A tyrosine at the end of a helix marked the centre of the binding site on the target, a PqqD family protein from the Bacteroidota/Chlorobiota group. It belonged to a small hydrophobic patch bordered by acidic side chains. The binder was an antibody Fv, numbered here sequentially along each chain. All structures and effects on binding were computed rather than measured, each verdict reflecting how a prediction model rated the interface.

Target sequence: MAAQYTPHPDVSFTSLDESESVLLHMKTKQYYSLNETGTFIWDAFQQGATVEDIAERLTEVYDIERDDALEYVAGFFEELSSEGLVQRVDGP

Starting design: VH: QVQLQQSRAELARPGASVKMSCKASGYTSRFETSQWVKQRPGQALEWIGYIVLDLDLVKNNQKFKDKATLTADKSSSTAYMQLSSLTSDDSAVYYCARSGRLSDYWGQGTTLTVSS VL: DIVLTQSPAILSVTPGDSVSLSCRASQSVGDRLHWYQQRSHESPRLLITYASTLASGIPSRFSGNGSGTDFTLNINSVETEDFGMYFCQQKYSSPYTFGGGTKLEIK

Co-folded model of the target and the binder:
């Protein structure tokens, strides 16, 4: 069962250029660099896409199996959660 | 025009390791998967695995888990495959390919001969 | 592992003939079935992606159909450059296996 997440209210997103962006925690001043793929994932996440929805979108741009995309996206959010940049929600 | 240049043919002894390379030139796509395929003479193609350079994502065929290690250097657009503990069964042509949804590009192949 | 069975193993034809090559999967792969051509001593070349979509730069005499477990590659009016090996590959479930191939040879 994939964990669910919500954006952290104190984290802001800033685009540096077409292929890089930064998440900044406004209170801790920690920042986390996102490459082009991370920016793609974050944009979808902010629009309400689930981990599963984002994984499906990755399979539309990469020649990659759905389960591999799901594992990658889940790992991406687990890492952001460990950095305090998203909030984990206990789901079913 | 995208071209994939694979490293030269290898002659190796049993038990050794070799590392092959596959470099893209003229390459502009940023969402492609780099695949590796084995072909022994007179046999079908075997999928070894893929690496997605932009994601640092590697997927191996479990048959090759302890045989092949896939890596990449994103800055040089080069994919690598290391084959370890070589046996005569590893003698084959190895192809790399970059794939997208409607197209692929294949390297010329690297021939590995393992002899005692 | 998903097994892909190609038939016939060898298909002997005269240039100008139209032919069909079969690929059958041991379980459904949806439309995640791709066709490749490999001429003697050459690298494979993608012909058909997602069962029926013609790859970039491939002549329209090639076409594909099928879904699930039964797939066909069609070559309308075979030309001399078409002789060689043809392989199917599924990209539905890892490992992404290939079929054993069909050799298209001159009669």
């Amino acid at each position: 069962m994939a964990a669910q997440y919500t954006p952290h209210p104190d984290v802001s997103f800033t685009s540096l250029d077409e292929s890089e962006s930064v998440l900044l925690h406004m209170k801790t001043k920690q920042y986390y660099s996102l490459n082009e793929t991370g920016t793609f994932i974050w944009d979808a996440f902010q629009q309400g896409a689930t981990v599963e929805d984002i994984a499906e979108r990755l399979t539309e741009v990469y020649d990659i199996e759905r389960d591999d995309a799901l594992e990658y996206v889940a790992g991406f959010f687990e890492e952001l959660s460990s950095e305090g940049l998203v909030q984990r929600v206990d789901g079913p | 025009q995208v071209q994939l240049q694979q490293s030269r043919a290898e002659l190796a002894r049993p038990g050794a390791s070799v590392k092959m390379s596959c470099k893209a030139s003229g390459y502009t796509s940023r969402f492609e998967t780099s695949q590796w395929v084995k072909q022994r003479p007179g046999q079908a193609l075997e999928w070894i695995g893929y690496i997605v350079l932009d994601l640092d994502l590697v997927k191996n065929n479990q048959k090759f888990k302890d045989k092949a290690t896939l890596t990449a250097d994103k800055s040089s657009s080069t994919a690598y495959m290391q084959l370890s503990s070589l046996t005569s069964d590893d003698s084959a042509v190895y192809y790399c390919a970059r794939s997208g949804r409607l197209s692929d590009y294949w390297g010329q192949g690297t021939t590995l001969t393992v002899s005692s | 592992d998903i097994v892909l069975t190609q038939s016939p193993a060898i298909l002997s034809v005269t240039p100008g003939d139209s032919v069909s090559l079969s690929c059958r999967a041991s379980q459904s792969v949806g439309d995640r079935l791709h066709w490749y051509q490999q001429r003697s001593h050459e690298s494979p070349r993608l012909l058909i992606t997602y069962a029926s979509t013609l790859a970039s730069g491939i002549p329209s005499r090639f076409s594909g159909n099928g879904s699930g477990t039964d797939f066909t590659l069609n070559i309308n009016s075979v030309e001399t450059e078409d002789f060689g090996m043809y392989f199917c590959q599924q990209k539905y479930s890892s490992p992404y296996t290939f079929g054993g191939g069909t050799k298209l040879e001159i009669k």

In the starting design, the first parent, heavy-chain Phe31, Val52 and Leu55 gathered around that tyrosine, target Tyr62, while heavy-chain Tyr50 lay against target Ile64. Salt bridges joined heavy-chain Arg30 to target Glu36, heavy-chain Lys59 to target Asp68, and light-chain Lys91 to target Asp63. Mutations were carried forward only when a variant outranked its parent.

## Round 1

Heavy-chain Asp54His with light-chain Arg32Lys + Ser93Gly weakened predicted binding. All three original residues were peripheral: the aspartate grazed target Asn35, Thr37 and Tyr62, the arginine target Ile64, and the serine target Glu65. The variant could not be placed reliably, and such faint contacts did not explain why.

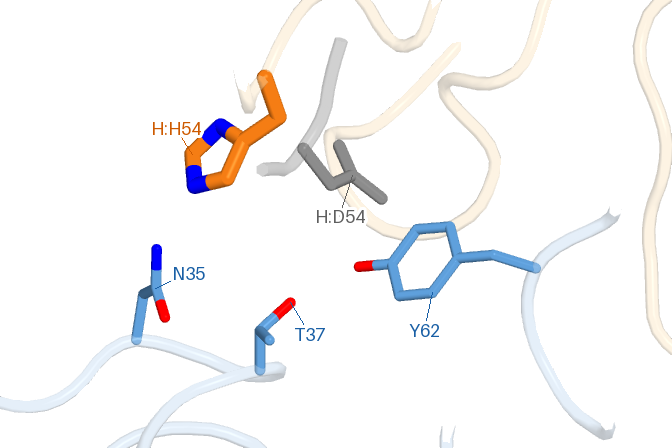
Heavy-chain Asp54His near target Asn35, Thr37 and Tyr62, with the old side chain gray, the new one orange and target residues blue. These views use one predicted model apiece and draw its polar contacts as dashes; a bond that most other predictions lack is treated as absent in the text.

## Round 2

With heavy-chain Arg30Met and light-chain Arg32Gly + Ser93Pro, the design was less likely to bind, by the model. Heavy-chain Arg30 had paired with target Glu36, and methionine offers length without charge. Leaving that carboxylate unpaired may have hurt, though the variant's pose was uncertain and the glycine and proline could also have reshaped their loops.

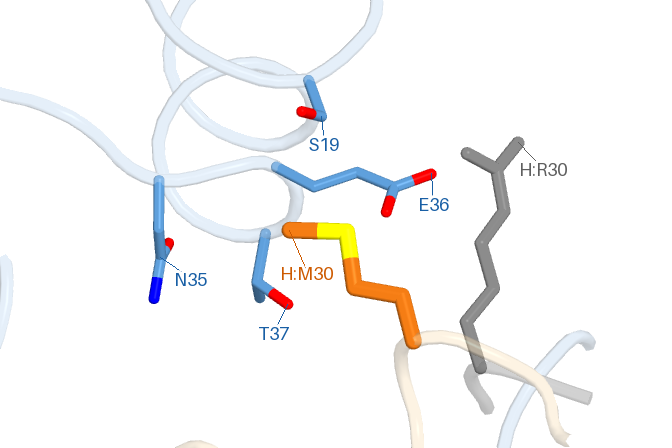
Heavy-chain Arg30Met, overlaid on the parent's pose, with target Ser19, Asn35, Glu36 and Thr37.

## Round 3

Heavy-chain Arg101Asn, alone in CDR-H3, was inferior by the score. The arginine had only brushed target Thr59, and the asparagine variant had no dependable pose. The mutation removed positive charge near an acidic surface, but direct contacts did not account for the result.

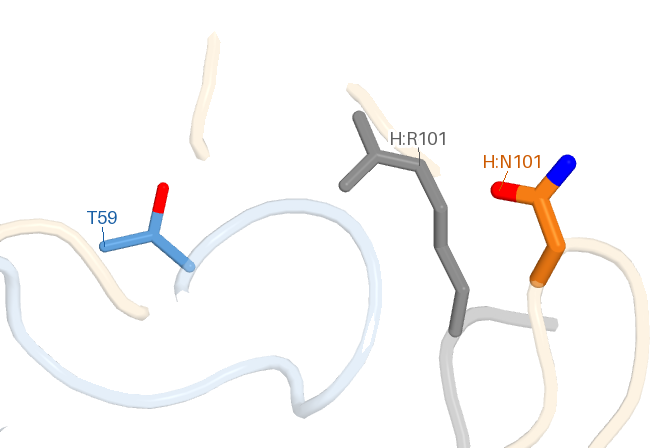
Heavy-chain Arg101Asn beside target Thr59.

## Round 4

Heavy-chain Phe31Tyr + Tyr50Met + Leu55Asn was predicted to destabilize the complex. The phenylalanine had covered target Val61 and Tyr62, and the leucine target Thr37, Tyr62 and Tyr72; both positions became more polar. Methionine also lacked the hydroxyl with which the tyrosine had bonded to target Asp68. With no clear pose, the blame could not be divided.

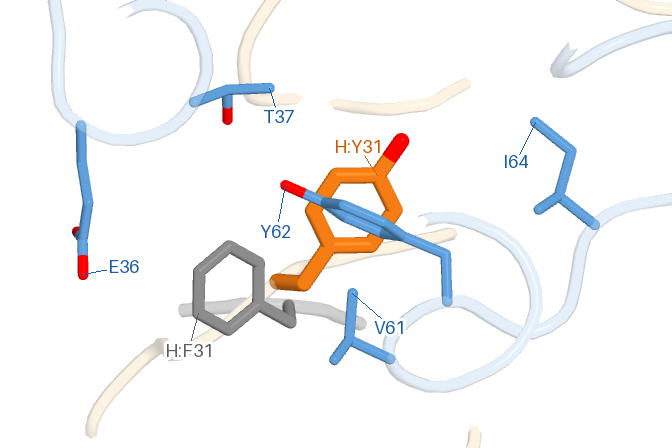
Heavy-chain Phe31Tyr, superimposed on the parent's pose, with target Glu36, Thr37, Val61, Tyr62 and Ile64.

## Round 5

For heavy-chain Asp54Ser with light-chain Ser94His + Tyr96Lys, predicted binding was weaker. Both light-chain residues had hydrogen-bonded to target Glu65, and the tyrosine ring had rested against it. Although lysine matched the site's charge, the model settled on no firm placement, perhaps because a flexible side chain replaced the ring's packing poorly.

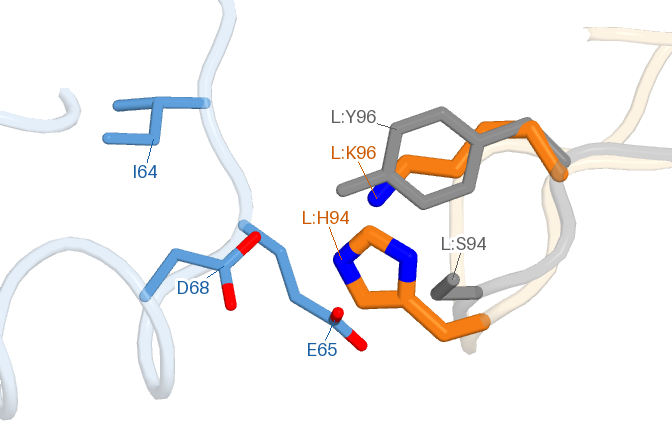
Light-chain Ser94His + Tyr96Lys, overlaid on the parent's pose, with target Ile64, Glu65 and Asp68.

## Round 6

Light-chain Arg32Leu, in CDR-L1, made binding less likely, by the model. The arginine had scarcely reached target Ile64, yet its replacement left the pose unresolved. This isolated mutation suggested that the arginine contributed something beyond packing, plausibly longer-range attraction to the target's acids.

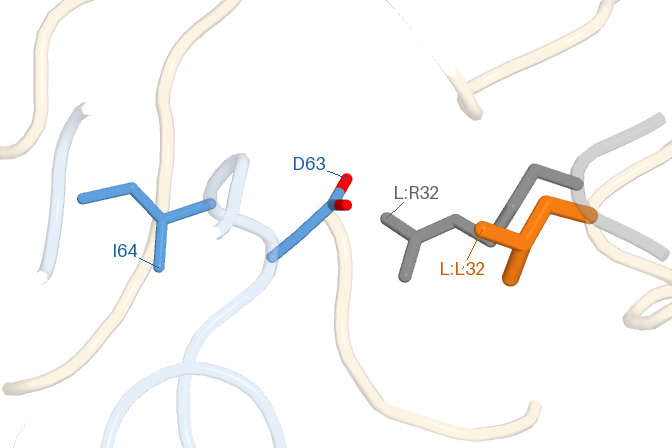
Light-chain Arg32Leu beside target Asp63 and Ile64.

## Round 7

Heavy-chain Asp54Leu + Ser99Asp with light-chain Ser93Val proved inferior by the score. Heavy-chain Ser99 had hydrogen-bonded to target Asp63, so an aspartate there would probably set like charges face to face. The other positions had made only glancing contact, but without a trustworthy pose the repulsion remained an inference.

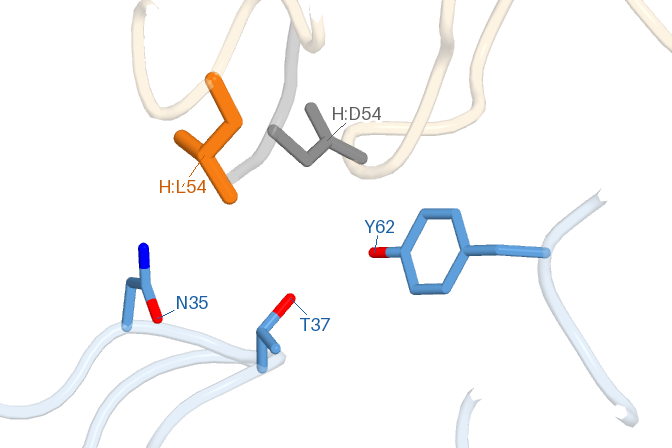
Heavy-chain Asp54Leu, superimposed on the parent's pose, with target Asn35, Thr37 and Tyr62.

## Round 8

Heavy-chain Leu55Ile, in CDR-H2, strengthened predicted binding, and the variant became the parent. Isoleucine stayed against target Thr37 and Tyr72 but withdrew from Tyr62. New hydrogen bonds linked heavy-chain Asp54 to the side chain and backbone of target Thr37, and heavy-chain Tyr50 to the backbone of target Glu65, while light-chain Tyr96 lost its packing on that glutamate. The benefit probably came from this resettling of the neighbours.

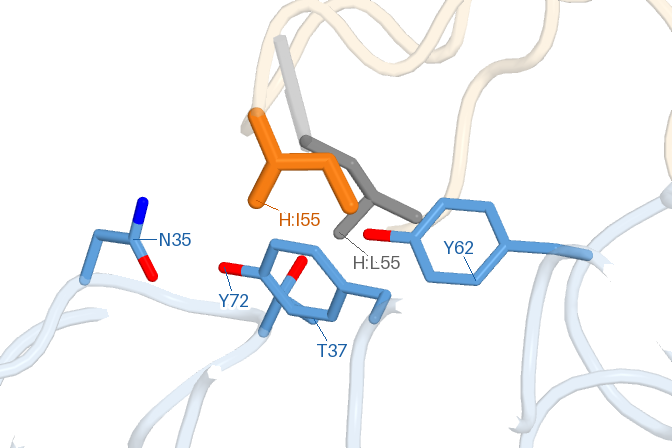
Heavy-chain Leu55Ile among target Asn35, Thr37, Tyr62 and Tyr72.

## Round 9

Heavy-chain Ile55Leu + Arg101His with light-chain Ser94Asn left predicted binding far weaker. In the new parent, heavy-chain Arg101 leaned on target Glu60, and the backbone of light-chain Ser94 bonded to target Glu65. The variant, which had no reliable pose, altered both residues and undid the preceding mutation, so several losses may have compounded.

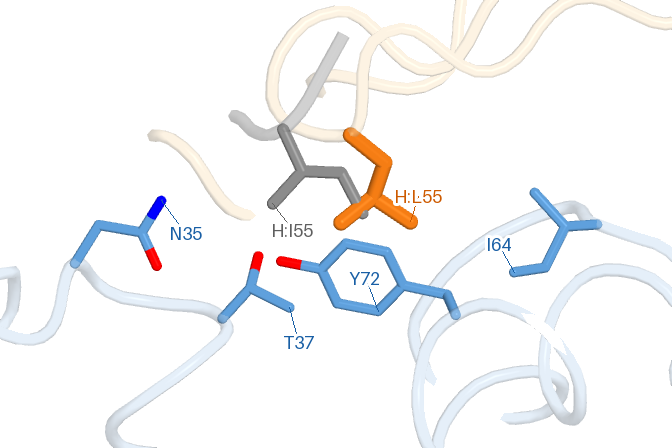
Heavy-chain Ile55Leu with target Asn35, Thr37, Ile64 and Tyr72.

## Round 10

Heavy-chain Val52Gly + Leu57Tyr with light-chain Ser93Ala was predicted to destabilize the complex greatly. The valine had rested on target Tyr62 and the leucine on target Asp68. Glycine probably left a gap over the central ring, while tyrosine may have crowded the patch's edge, though the variant could not be positioned well enough to tell.

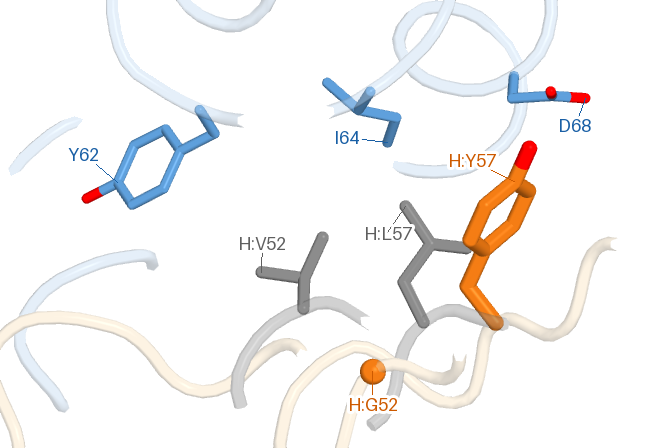
Heavy-chain Val52Gly + Leu57Tyr against target Tyr62, Ile64 and Asp68.

## Round 11

Carrying heavy-chain Phe31Ile + Asp54Ser and light-chain Tyr96His, the design was far less likely to bind, by the model. The phenylalanine had spanned target Glu36, Phe40, Val61 and Tyr62. The aspartate, despite the nearby charge of target Glu36, had hydrogen-bonded to target Asn35 and Thr37, and the tyrosine to the backbone of target Glu65. Smaller replacements may have fallen short of these partners; no convincing pose emerged.

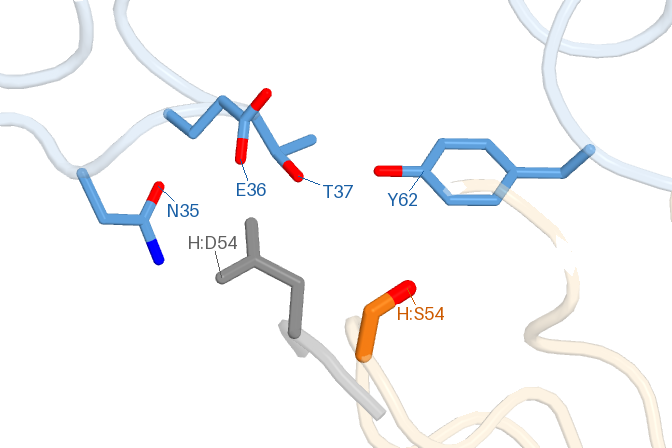
Heavy-chain Asp54Ser beside target Asn35, Glu36, Thr37 and Tyr62.

## Round 12

Heavy-chain Leu57Gln with light-chain Tyr92Phe + Ser94Gly was far inferior by the score. The leucine had packed against target Asp68, whereas the tyrosine had only skimmed target Glu65. Glycine could in principle keep the serine's backbone bond to that glutamate, but may have loosened CDR-L3. An uncertain pose left the cause open.

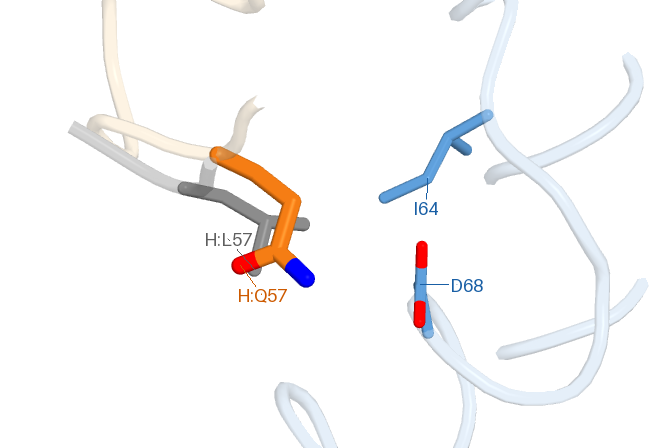
Heavy-chain Leu57Gln near target Ile64 and Asp68.

## Round 13

Heavy-chain Phe31Gln + Glu32Lys with light-chain Tyr96Phe was predicted to stabilize the complex, and all three mutations were kept. Glutamine made no lasting contact where phenylalanine had packed broadly. The lysine, replacing an almost idle glutamate, took over the salt bridge to target Glu36 from heavy-chain Arg30. Light-chain Phe96 exchanged the hydroxyl's hydrogen bond for packing on target Ile64 and Glu65.

Elsewhere, light-chain Arg32 gained a salt bridge to target Glu56 and a hydrogen bond to target Thr59, and heavy-chain Lys59 settled against target Glu65, while heavy-chain Gln35 released target Asp63. The charge reversal plausibly suited this acidic surface, but its share was not isolated.

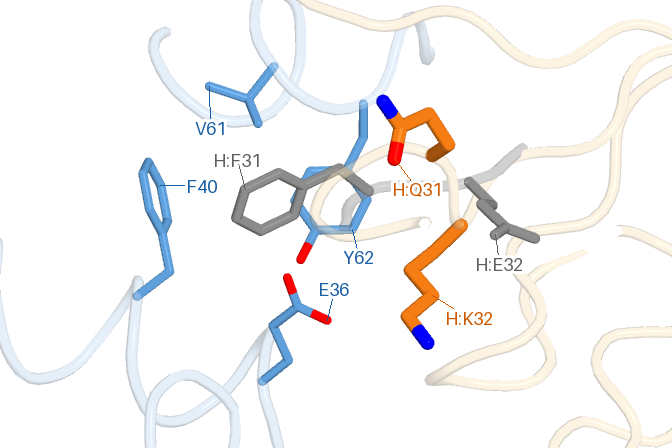
Heavy-chain Phe31Gln + Glu32Lys with target Glu36, Phe40, Val61 and Tyr62.

## Round 14

After heavy-chain Ser29Thr + Tyr50Ile and light-chain Tyr50His, predicted binding was weaker. Isoleucine still touched target Ile64 but could not reproduce the tyrosine's hydrogen bonds to target Asp68 and the Glu65 backbone. Threonine dropped the serine's bond to target Glu36, and histidine hardly reached target Glu60, where the larger ring had rested. Any of these losses could have contributed.

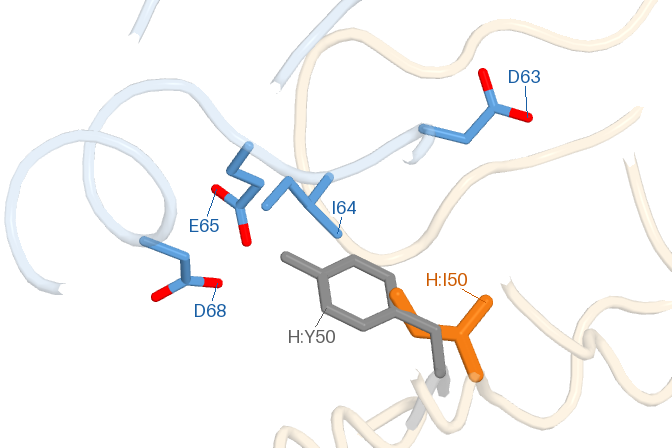
Heavy-chain Tyr50Ile beside target Asp63, Ile64, Glu65 and Asp68.

## Round 15

Heavy-chain Ser29Gly + Ile55Val with light-chain Arg32Trp lowered the modelled likelihood of binding. Tryptophan spread over target Thr59, Glu60 and Arg66, but forfeited the arginine's salt bridges to target Glu56 and Glu60 and its bond to Thr59. Glycine gave up the bond to target Glu36, while valine preserved the isoleucine's packing. The lost polar pairings seemingly outweighed new contacts from heavy-chain Gln35 and Ser99 to target Asp63.

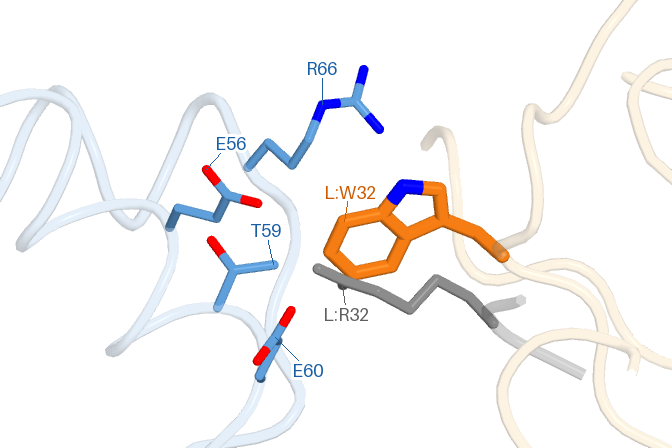
Light-chain Arg32Trp among target Glu56, Thr59, Glu60 and Arg66.

## Round 16

Heavy-chain Leu53Pro + Ile55Leu + Arg101Asn was superior by the score and became the parent. The restored leucine regained target Tyr62, and heavy-chain Leu57 reached target Ile64, although heavy-chain Asp54 lost its bond to the target Thr37 side chain and heavy-chain Lys59 its packing on target Glu65.

Heavy-chain positions 53 and 101 had no persistent contact before or after; proline may have helped by stiffening CDR-H2. Leucine had trailed isoleucine in round 8, and Arg101Asn had lost alone in round 3, so either their effects depended on context or the proline offset them.

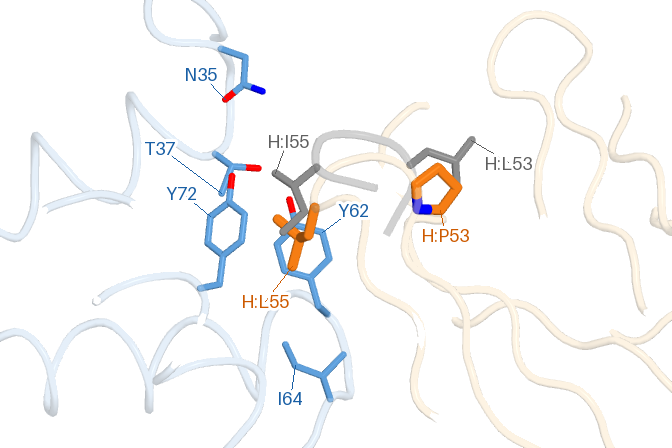
Heavy-chain Leu53Pro + Ile55Leu with target Asn35, Thr37, Tyr62, Ile64 and Tyr72.

## Round 17

Heavy-chain Tyr50Ser with light-chain Ser93Thr + Phe96Arg gave weaker predicted binding. Arginine formed salt bridges to target Asp63 and Glu65 but abandoned Ile64, and serine kept none of the tyrosine's contacts. Target Glu65 also lost its bonds to heavy-chain Lys59 and light-chain Ser94, and heavy-chain Lys32 left target Tyr62. New charge pairs apparently could not repay these losses, including the removal of both rings from target Ile64.

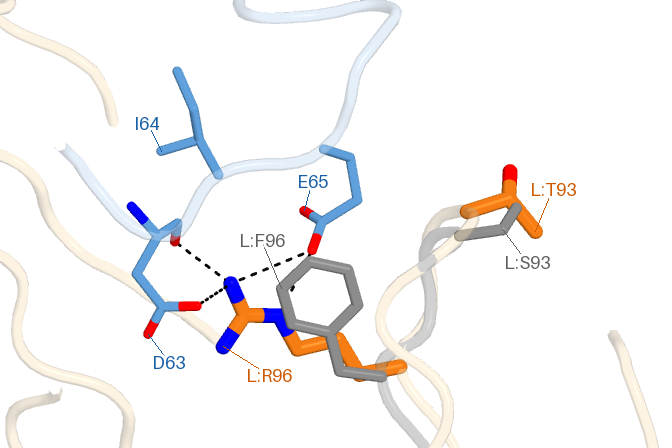
Light-chain Ser93Thr + Phe96Arg near target Asp63, Ile64 and Glu65.

## The resulting design

The best design came from round 16 and was far superior to the start by the score, with a moderately confident predicted interface. It carried heavy-chain Phe31Gln + Glu32Lys + Leu53Pro + Arg101Asn and light-chain Tyr96Phe, heavy-chain position 55 having returned to leucine.

Final design: VH: QVQLQQSRAELARPGASVKMSCKASGYTSRQKTSQWVKQRPGQALEWIGYIVPDLDLVKNNQKFKDKATLTADKSSSTAYMQLSSLTSDDSAVYYCARSGNLSDYWGQGTTLTVSS VL: DIVLTQSPAILSVTPGDSVSLSCRASQSVGDRLHWYQQRSHESPRLLITYASTLASGIPSRFSGNGSGTDFTLNINSVETEDFGMYFCQQKYSSPFTFGGGTKLEIK

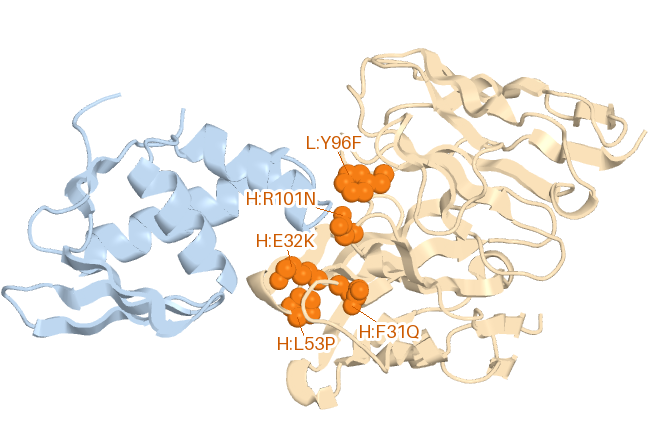
The whole final complex, with the target pale blue, the binder pale orange and side chains that differ from the start as orange spheres.

## What the target asked of a binder

The predictions favored nonpolar cover for target Tyr62, Ile64 and Tyr72, supplied by aliphatic residues at heavy-chain 52, 55 and 57 and rings at heavy-chain 50 and light-chain 96. Tyrosine suited heavy-chain 50 because it both packed and hydrogen-bonded, while leucine or isoleucine served at heavy-chain 55, depending on the surrounding sequence.

Around that patch, they favored well-placed positive charges: heavy-chain Lys32 for target Glu36, heavy-chain Lys59 for target Glu65 and Asp68, light-chain Lys91 for target Asp63, and light-chain Arg32 for target Glu56 and Glu60. Hydrogen bonds from heavy-chain Ser99 and light-chain Tyr50 to target Asp63, and from the light-chain Ser94 backbone to target Glu65, completed the rim.

The predictions argued against replacing light-chain Arg32. Less certainly, since those mutations came in groups, they disfavored an acid facing target Asp63, glycine at heavy-chain 52, and giving up the rings on target Ile64, even in exchange for salt bridges.